Tuning a minibinder against an RsbRD N-terminal domain protein

The target is an RsbT co-antagonist protein RsbRD N-terminal domain-containing protein from an Opitutaceae bacterium, possibly just one domain of it.

Target sequence: MDKSLLLALQERRPQIRARWETLLRIERVETPLANPDTLVFLFDRTLDAVFAALPGRPQEPLSSRPRCRCDCNPMRVYYFALEQALMETLIHLQAGQPALSPQSRVTAVTELCTTVRRIAREELAVFDQICLRRKRRTRLAAKPVDYAI

Its site is mostly helical. Target residues M87, I91, A95, V106, V109 and C113 offer a nonpolar surface, accompanied by the arginines R65, R105 and R117 and the glutamates E27, E83 and E88.

Starting binder: SLSREERLRMADSMANWLVQYSRSDPIETTEDYLRKLRRFFAGIEDAEELIRRALEKAAETVARLASQ

A model of the two together, with the target as the first chain:
């Protein structure tokens, strides 16, 4: 990602945080673990991780399919809303910069998506372990769930 | 307010993002994508035209990538 574009994105942190919160409240969080009133306190740590990872080269094009193995994983909405807030901000910035080449626009979108989804996969995998342990009181499905620790 | 040129660039950048979504697993539905598009363009002049433009450009890109 172009350094000036990355810096402009980082300067929009207050707008990104506000949009992220709005999106979480629209999605109708159904558990205390996914309550927007508590999730907002994680925002700055998550954004710091994203911005720290963005200066590097993308390790791989985003072709993998991140999945929550549990439909009740409350952090799924957290990361989908994050990606949307970041991407909306990036698209607005790109619209205001007509000098950006088409290749630079595609590269920035790809790098941001790849970074957010990699971080999301790592964090969702941790929560999936917790979620499966909570379900120990009920029988496992016929097909074993693979714990990738 | 946003100029027409800025809105068209937003639609083009959105198309680039939609190409990334189109390669996602079925966790997300077409209706989920449309809901996200409508949220993004809400309050922007000619939103439905911009959504159609973004979807058409994404489909063209996906078709081009599939032919390679």
């Amino acid at each position: 990602m172009d350094k000036s574009l990355l810096l402009a994105l980082q300067e929009r942190r207050p707008q990104i945080r506000a949009r992220w919160e709005t999106l979480l409240r629209i999605e109708r969080v159904e558990t205390p673990l996914a309550n927007p009133d508590t999730l907002v306190f994680l925002f700055d740590r998550t954004l710091d991780a994203v911005f720290a990872a963005l200066p590097g080269r993308p390790q791989e094009p985003l072709s993998s399919r991140p999945r929550c193995r549990c439909d009740c994983n409350p952090m799924r909405v957290y990361y989908f809303a994050l990606e949307q807030a970041l991407m909306e901000t990036l698209i607005h910035l790109q619209a205001g910069q007509p000098a950006l080449s088409p290749q630079s626009r595609v590269t920035a979108v790809t790098e941001l998506c790849t970074t957010v989804r990699r971080i999301a996969r790592e964090e969702l995998a941790v929560f999936d372990q917790i979620c499966l342990r909570r379900k120990r009181r009920t029988r496992l499905a016929a097909k074993p769930v693979d714990y990738a620790i | 307010s946003l100029s027409r040129e800025e809105r068209l660039r937003m639609a083009d950048s959105m198309a680039n993002w939609l190409v990334q979504y189109s390669r996602s697993d079925p966790i997300e539905t077409t209706e989920d994508y449309l809901r996200k598009l409508r949220r993004f363009f809400a309050g922007i002049e000619d939103a439905e035209e911009l959504i159609r433009r973004a979807l058409e450009k994404a489909a063209e890109t996906v078709a081009r990538l599939a032919s390679q």

This 68-residue minibinder meets the site with its first two helices and the loop between them. Computation, not experiment, supplies every structure here and every verdict on binding. Each step tries a few swaps on the reference, the best design so far, and they are kept only if the variant scores above it.

Step 1. What do R9K, R23Q and S24R do in the binder's first helix?

Prediction: Binding is much weaker, and the variant cannot be placed reliably. In the reference, binder R9 hydrogen-bonds to the backbone of target A95, binder S24 bonds to target R117, and binder R23 only grazes the site. An arginine facing target R117 may be repelled, but that effect is not isolated.

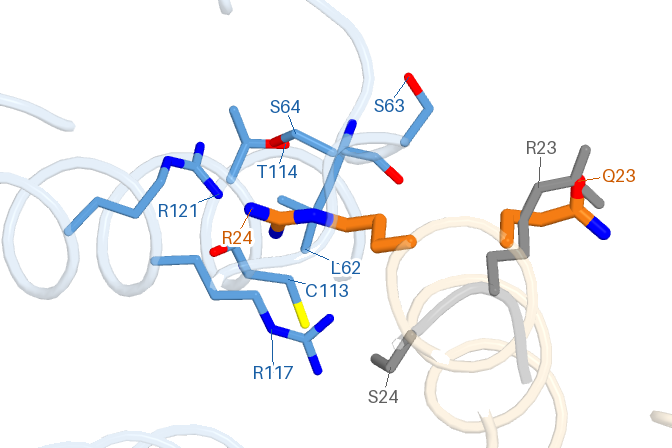
S24R and R23Q overlaid on the reference pose near target S63 and R117, with old side chains gray, new ones orange and target residues blue. Throughout, dashed lines are the polar contacts of just the one model drawn; a bond that most other predictions lack is treated as absent in the text.

Step 2. How do S13N and R23H fare in the same helix?

Prediction: They score far below the reference, again without a dependable model. Binder S13 had rested against target I91 and hydrogen-bonded to Q94. Asparagine may fit there poorly, though both variants so far also remove binder R23.

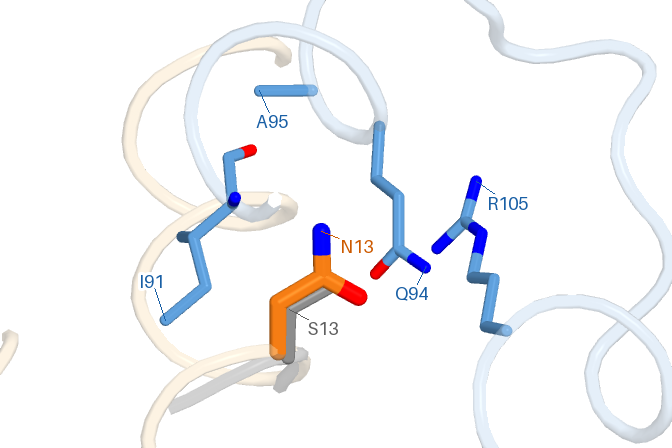
S13N overlaid on the reference pose near target I91, Q94 and R105.

Step 3. What follows from W17Y in the first helix and F40M in the second?

Prediction: The calculation favors the pair, which becomes the reference. Binder Y17 preserves tryptophan's hydrogen bond to target E83 and its packing against M87, while trading Q84 for C113. Binder M40 keeps target E88 but moves from I91 and H92 to Q84 and M87. Binder D32 also gains a salt bridge to target R76. The smaller ring at position 17 may fit better, but neither swap can be credited alone.

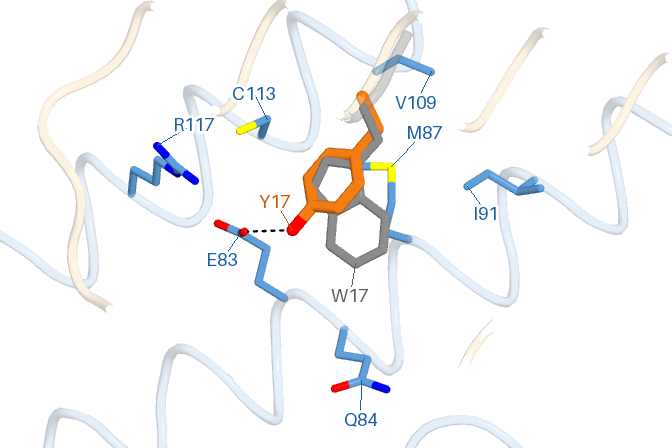
W17Y among target E83, M87 and C113.

Step 4. What about Y17F, with I27W in the loop and K36Y in the second helix?

Prediction: The trio is strongly disfavored and yields no trustworthy complex. It removes the hydroxyl of binder Y17 and the charge of binder K36, both partners of target E83 in the reference. It also adds bulk where binder I27 lay against target Y79 and L124. Lost polar pairing and crowding are both plausible causes.

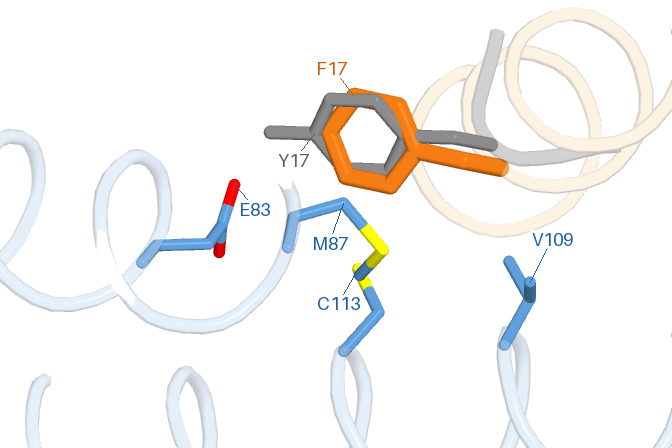
Y17F overlaid on the reference pose near target E83, M87, V109 and C113.

Step 5. How does the binder respond to S13Q and the loop swap E28M?

Prediction: The variant scores below the reference. Binder Q13 retains serine's contacts and adds a hydrogen bond to the backbone of target R105. Binder E28 had leaned on target F80, whereas methionine finds no lasting partner, and the salt bridge from binder D32 to target R76 disappears. These losses may outweigh the added bond.

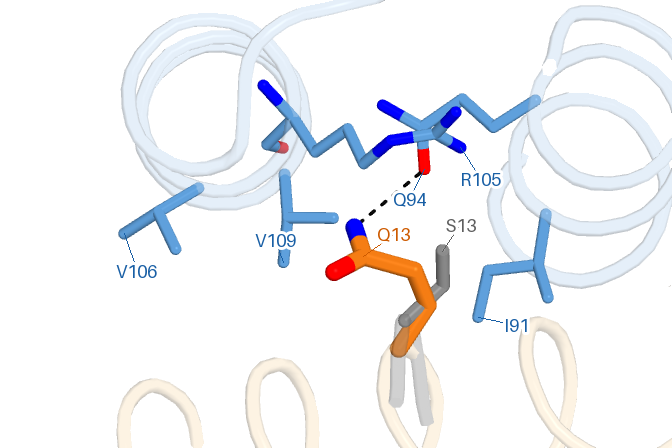
S13Q beside target I91, Q94 and R105.

Step 6. What comes of N16L in the first helix and P26Q in the loop?

Prediction: Binding is far weaker. Binder L16 touches target R105 and V106, where asparagine touched V106 and V109, and position 26 stays marginal. The binder shifts, and its loop loses contact with target Y79 and F80. Proline may have held the loop in shape, but the contacts do not settle the cause.

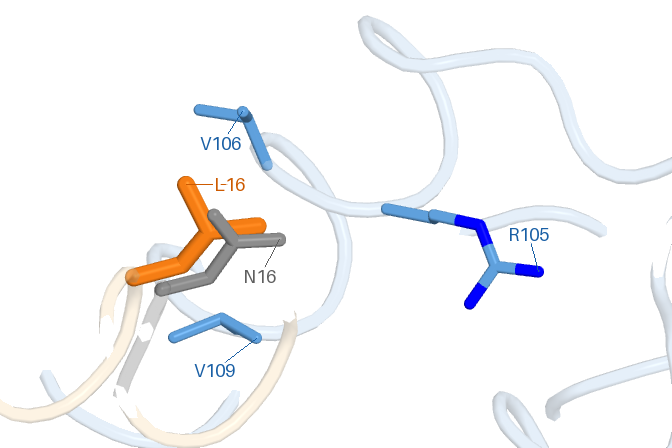
N16L beside target R105, V106 and V109.

Step 7. What happens with S13D, Q20S and S24A along the first helix?

Prediction: Together they are expected to boost binding, and all three enter the reference. Binder D13 keeps serine's contacts with target I91 and Q94 and adds a salt bridge to R105. Binder S20 still touches target C113 but lets go of T110, while binder A24 remains peripheral. Pairing an acid with the target's arginine is the likeliest benefit, though it is not tested alone.

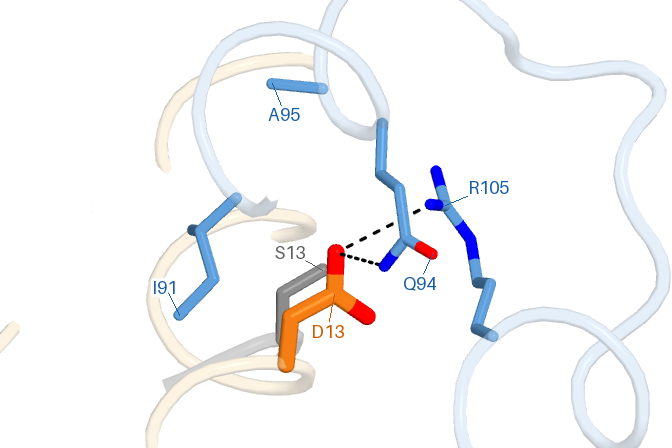
S13D beside target I91, Q94 and R105.

Step 8. How do R9E and Y21F, also in the first helix, compare?

Prediction: The calculation heavily disfavors them. Binder E9 forms a salt bridge with target R105, replacing a meeting of like charges, but forfeits arginine's backbone hydrogen bond to target A95 and its packing against A95 and P98. Binder F21 lies against target R117 as tyrosine did. Arginine's reach and hydrogen bonding seem to matter more here than matching charges.

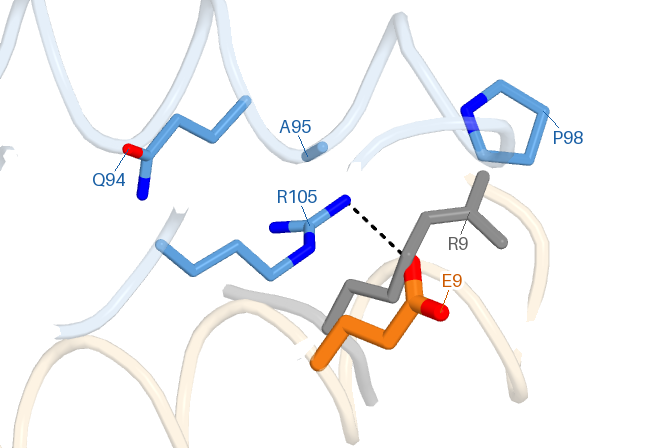
R9E near target A95, P98 and R105.

Step 9. What if Y21N is combined with M40F, which restores the starting phenylalanine?

Prediction: This variant scores above the reference and replaces it. Binder N21 hydrogen-bonds to target R117, where tyrosine only packed; an amide oxygen is a natural acceptor for arginine. Binder F40 covers target E88 and I91, as methionine did in the outgoing reference, and adds H92. The pose shifts, bringing binder M14 onto target M87 and binder Y17 into a bond with target R65, while binder D13 loses its bond to target Q94. Either swap could drive the gain.

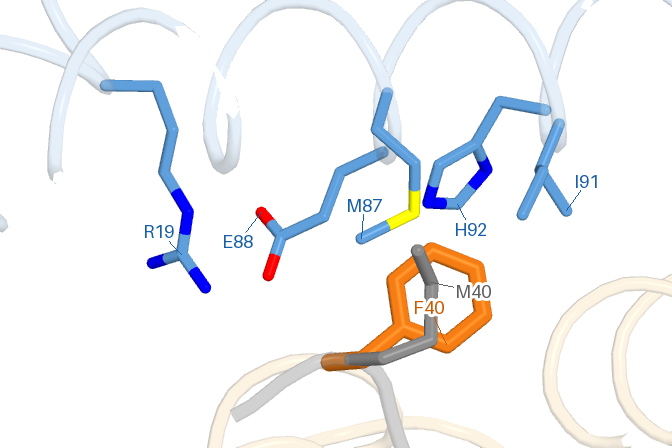
M40F among target E88, I91 and H92.

Step 10. What do the loop swaps D25N and E28L bring?

Prediction: They are expected to diminish binding. Binder E28 has a salt bridge to target R65 in the reference, and leucine makes no stable contact in its place. Position 25 hardly reaches the target either way. Binder Y17 also loses its bond to target R65, suggesting a cost to leaving that arginine without these partners.

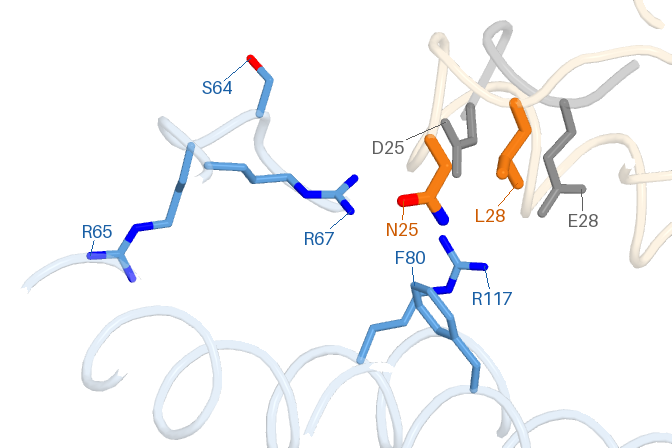
D25N and E28L near target R65, R67 and R117.

Step 11. Where do D13S and N21F leave the design?

Prediction: It lands far below the reference. Binder S13 regains the hydrogen bond to target Q94 but gives up the salt bridge to R105. Binder F21 can only rest against target R117, where asparagine bonded, and the binder changes position. Losing polar partners for both arginines probably explains the drop.

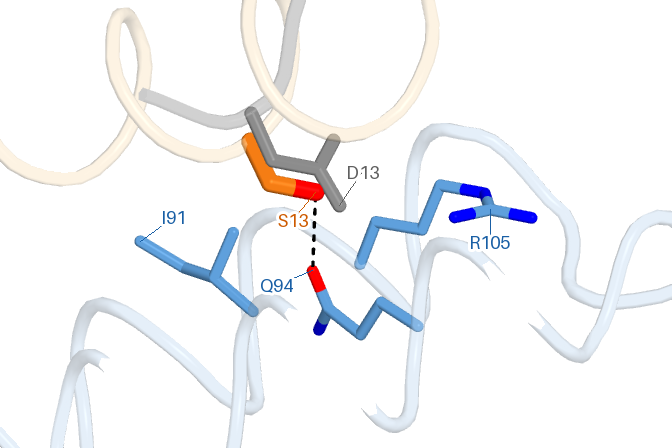
D13S beside target I91, Q94 and R105.

Step 12. What about L2I near the amino terminus, E6Q in the first helix and R39M in the second?

Prediction: Binding is about the same, so the reference stays. Binder I2 settles against target H92, and binder Q6 keeps glutamate's contacts with target A95 and G96. Binder M39 exchanges a salt bridge to target E27 for packing against target L23 and I26. Meanwhile binder R35 takes over the bridge, which may compensate.

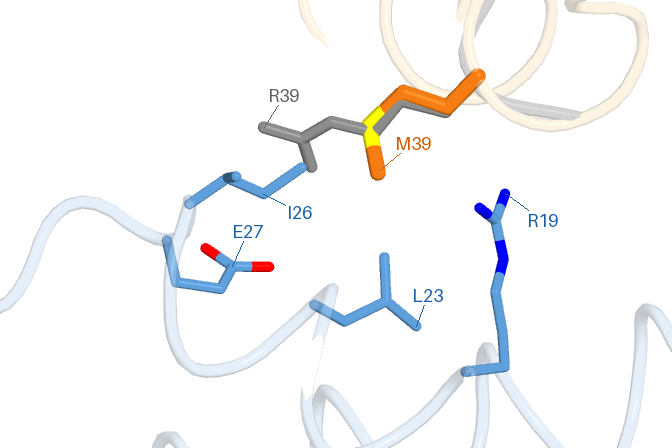
R39M near target R19, L23, I26 and E27.

Step 13. How does D13S fare alongside A24G and E28D?

Prediction: The calculation disfavors the set. Position 13 again loses its salt bridge to target R105. Binder G24 lacks the methyl group that touched target L62 and S63, and binder D28 does not keep the bridge to target R65, perhaps because aspartate is too short. The pose also moves, so blame is hard to divide.

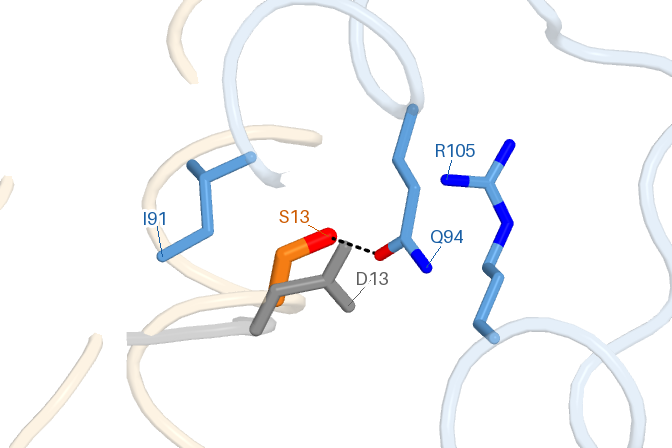
D13S with target I91, Q94 and R105.

Step 14. What results from pairing Y17F with D25N?

Prediction: The variant scores level with the reference and is not adopted. Binder F17 loses the hydrogen bonds to target R65 and E83 but stays against M87, V109 and C113 and adds target L62. Binder N25 bonds to the backbone of target R65, which aspartate only brushed. The tyrosine hydroxyl therefore looks dispensable, at least with this new bond present.

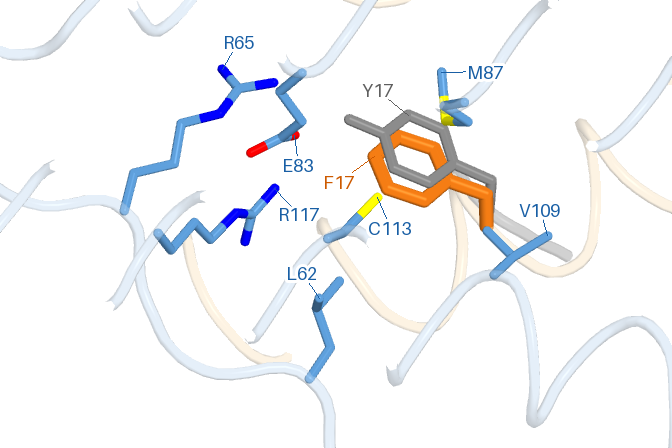
Y17F among target R65, E83, M87 and C113.

Step 15. What is the effect of L2S and R39L?

Prediction: Binding is essentially unchanged, and the reference stands. Binder position 2 goes from grazing target H92 to having no regular partner. Binder L39 loses the salt bridge to target E27, but its backbone still bonds to target R19. As in step 12, an arginine here appears optional.

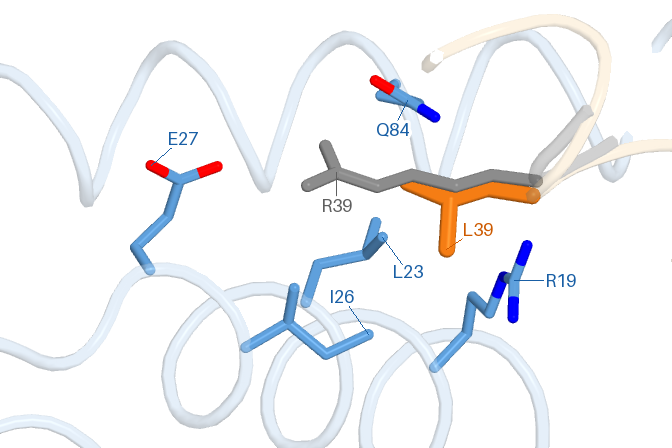
R39L near target R19, I26 and E27.

Step 16. How are R9Y and N21D received?

Prediction: They are sharply disfavored, with no credible bound arrangement. Tyrosine probably cannot reproduce the bond from binder R9 to the backbone of target A95. Aspartate might seem a good substitute for binder N21 opposite target R117, but its effect cannot be separated from the other swap.

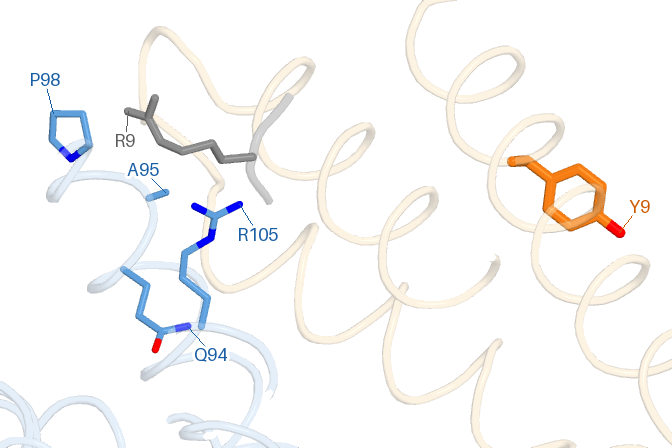
R9Y overlaid on the reference pose near target A95, P98 and R105.

Step 17. What happens when Y17F comes with E6D and N21Y?

Prediction: Binding is much weaker. The shorter binder D6 scarcely reaches target A95, where glutamate packed against A95 and G96. Binder F17 keeps its nonpolar contacts without the hydrogen bonds, and binder Y21 leans on target R65 instead of bonding to R117. Since Y17F is tolerated in step 14, suspicion falls mainly on the other two swaps.

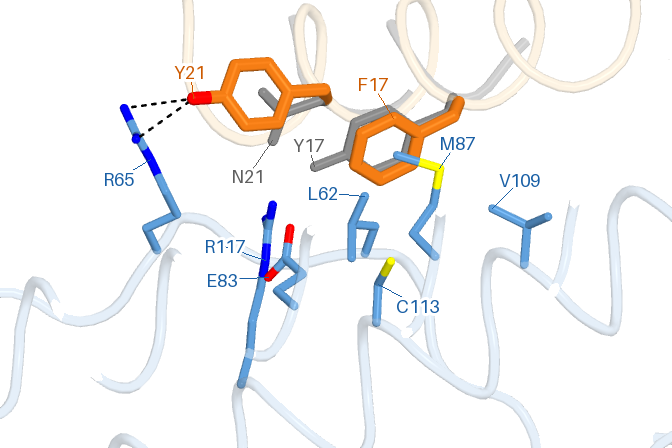
Y17F and N21Y near target R65, M87, C113 and R117.

Step 18. What does R9E do in company with Y17I?

Prediction: The pair scores far below the reference. Binder E9 again bridges to target R105 while abandoning A95 and P98. Binder I17 touches target V106 and V109 but loses M87, C113 and tyrosine's hydrogen bonds. A short, branched side chain seems unable to span the surface a ring covers, although R9E could account for much of the decline.

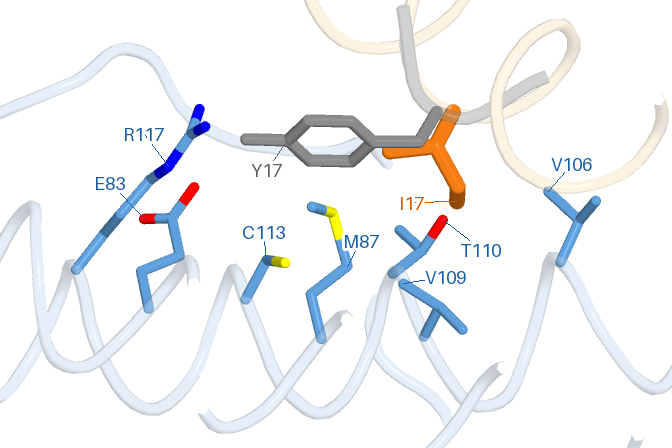
Y17I among target M87, V106, V109 and C113.

Step 19. How do A24K, E28K and F40D turn out?

Prediction: They are expected to diminish binding greatly, and no reliable structure emerges. Binder K24 adds bulk where alanine met target L62 and S63. Binder K28 reverses the charge that paired with target R65. Binder D40 puts an acid where a ring covered target E88, I91 and H92. Any of these could be harmful.

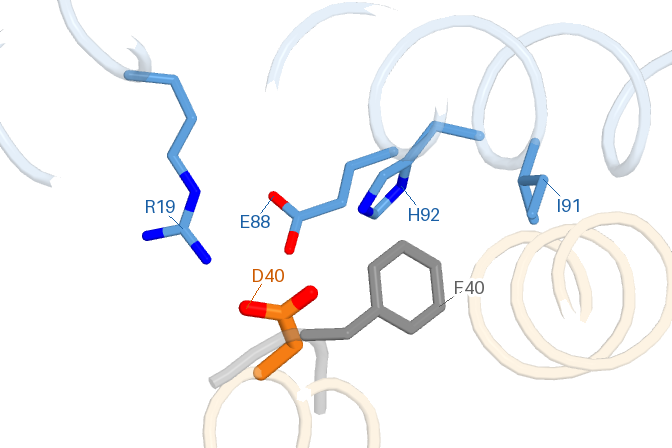
F40D overlaid on the reference pose near target E88, I91 and H92.

The best design overall is the reference from step 9, whose predicted binding is far stronger than the starting binder's and whose interface is modelled with confidence. It carries S13D, W17Y, Q20S, Y21N and S24A, with position 40 back at phenylalanine.

Final binder: SLSREERLRMADDMANYLVSNSRADPIETTEDYLRKLRRFFAGIEDAEELIRRALEKAAETVARLASQ

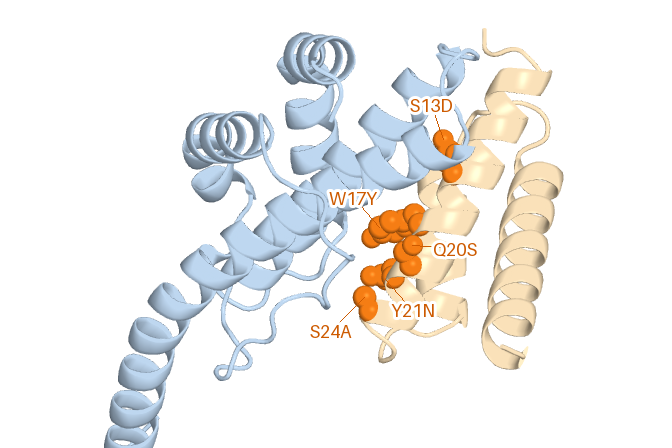
The whole final complex, with the target pale blue, the binder pale orange and side chains that differ from the start as orange spheres.

What does this target want from a binder? Because the swaps come in groups, single-position lessons are inferences. The predictions favor covering its nonpolar surface with binder M10, M14 and F40 around target I91, plus a modest aromatic ring at position 17 against target M87, V109 and C113. Tyrosine serves there, and phenylalanine can be tolerated. They also favor polar partners for the target's arginines: aspartate at binder position 13 for R105, asparagine at 21 for R117 and glutamate at 28 for R65. Arginine at 9 is worth keeping for its hold on target A95, despite the nearby like charge, as is a small alanine at 24. Binder positions 2 and 39 are more forgiving.

The predictions argue against combinations that replace binder R9, put a ring in place of N21, remove the acids at 13 or 28, introduce a long positive side chain at 24, or substitute isoleucine at 17 or aspartate at 40.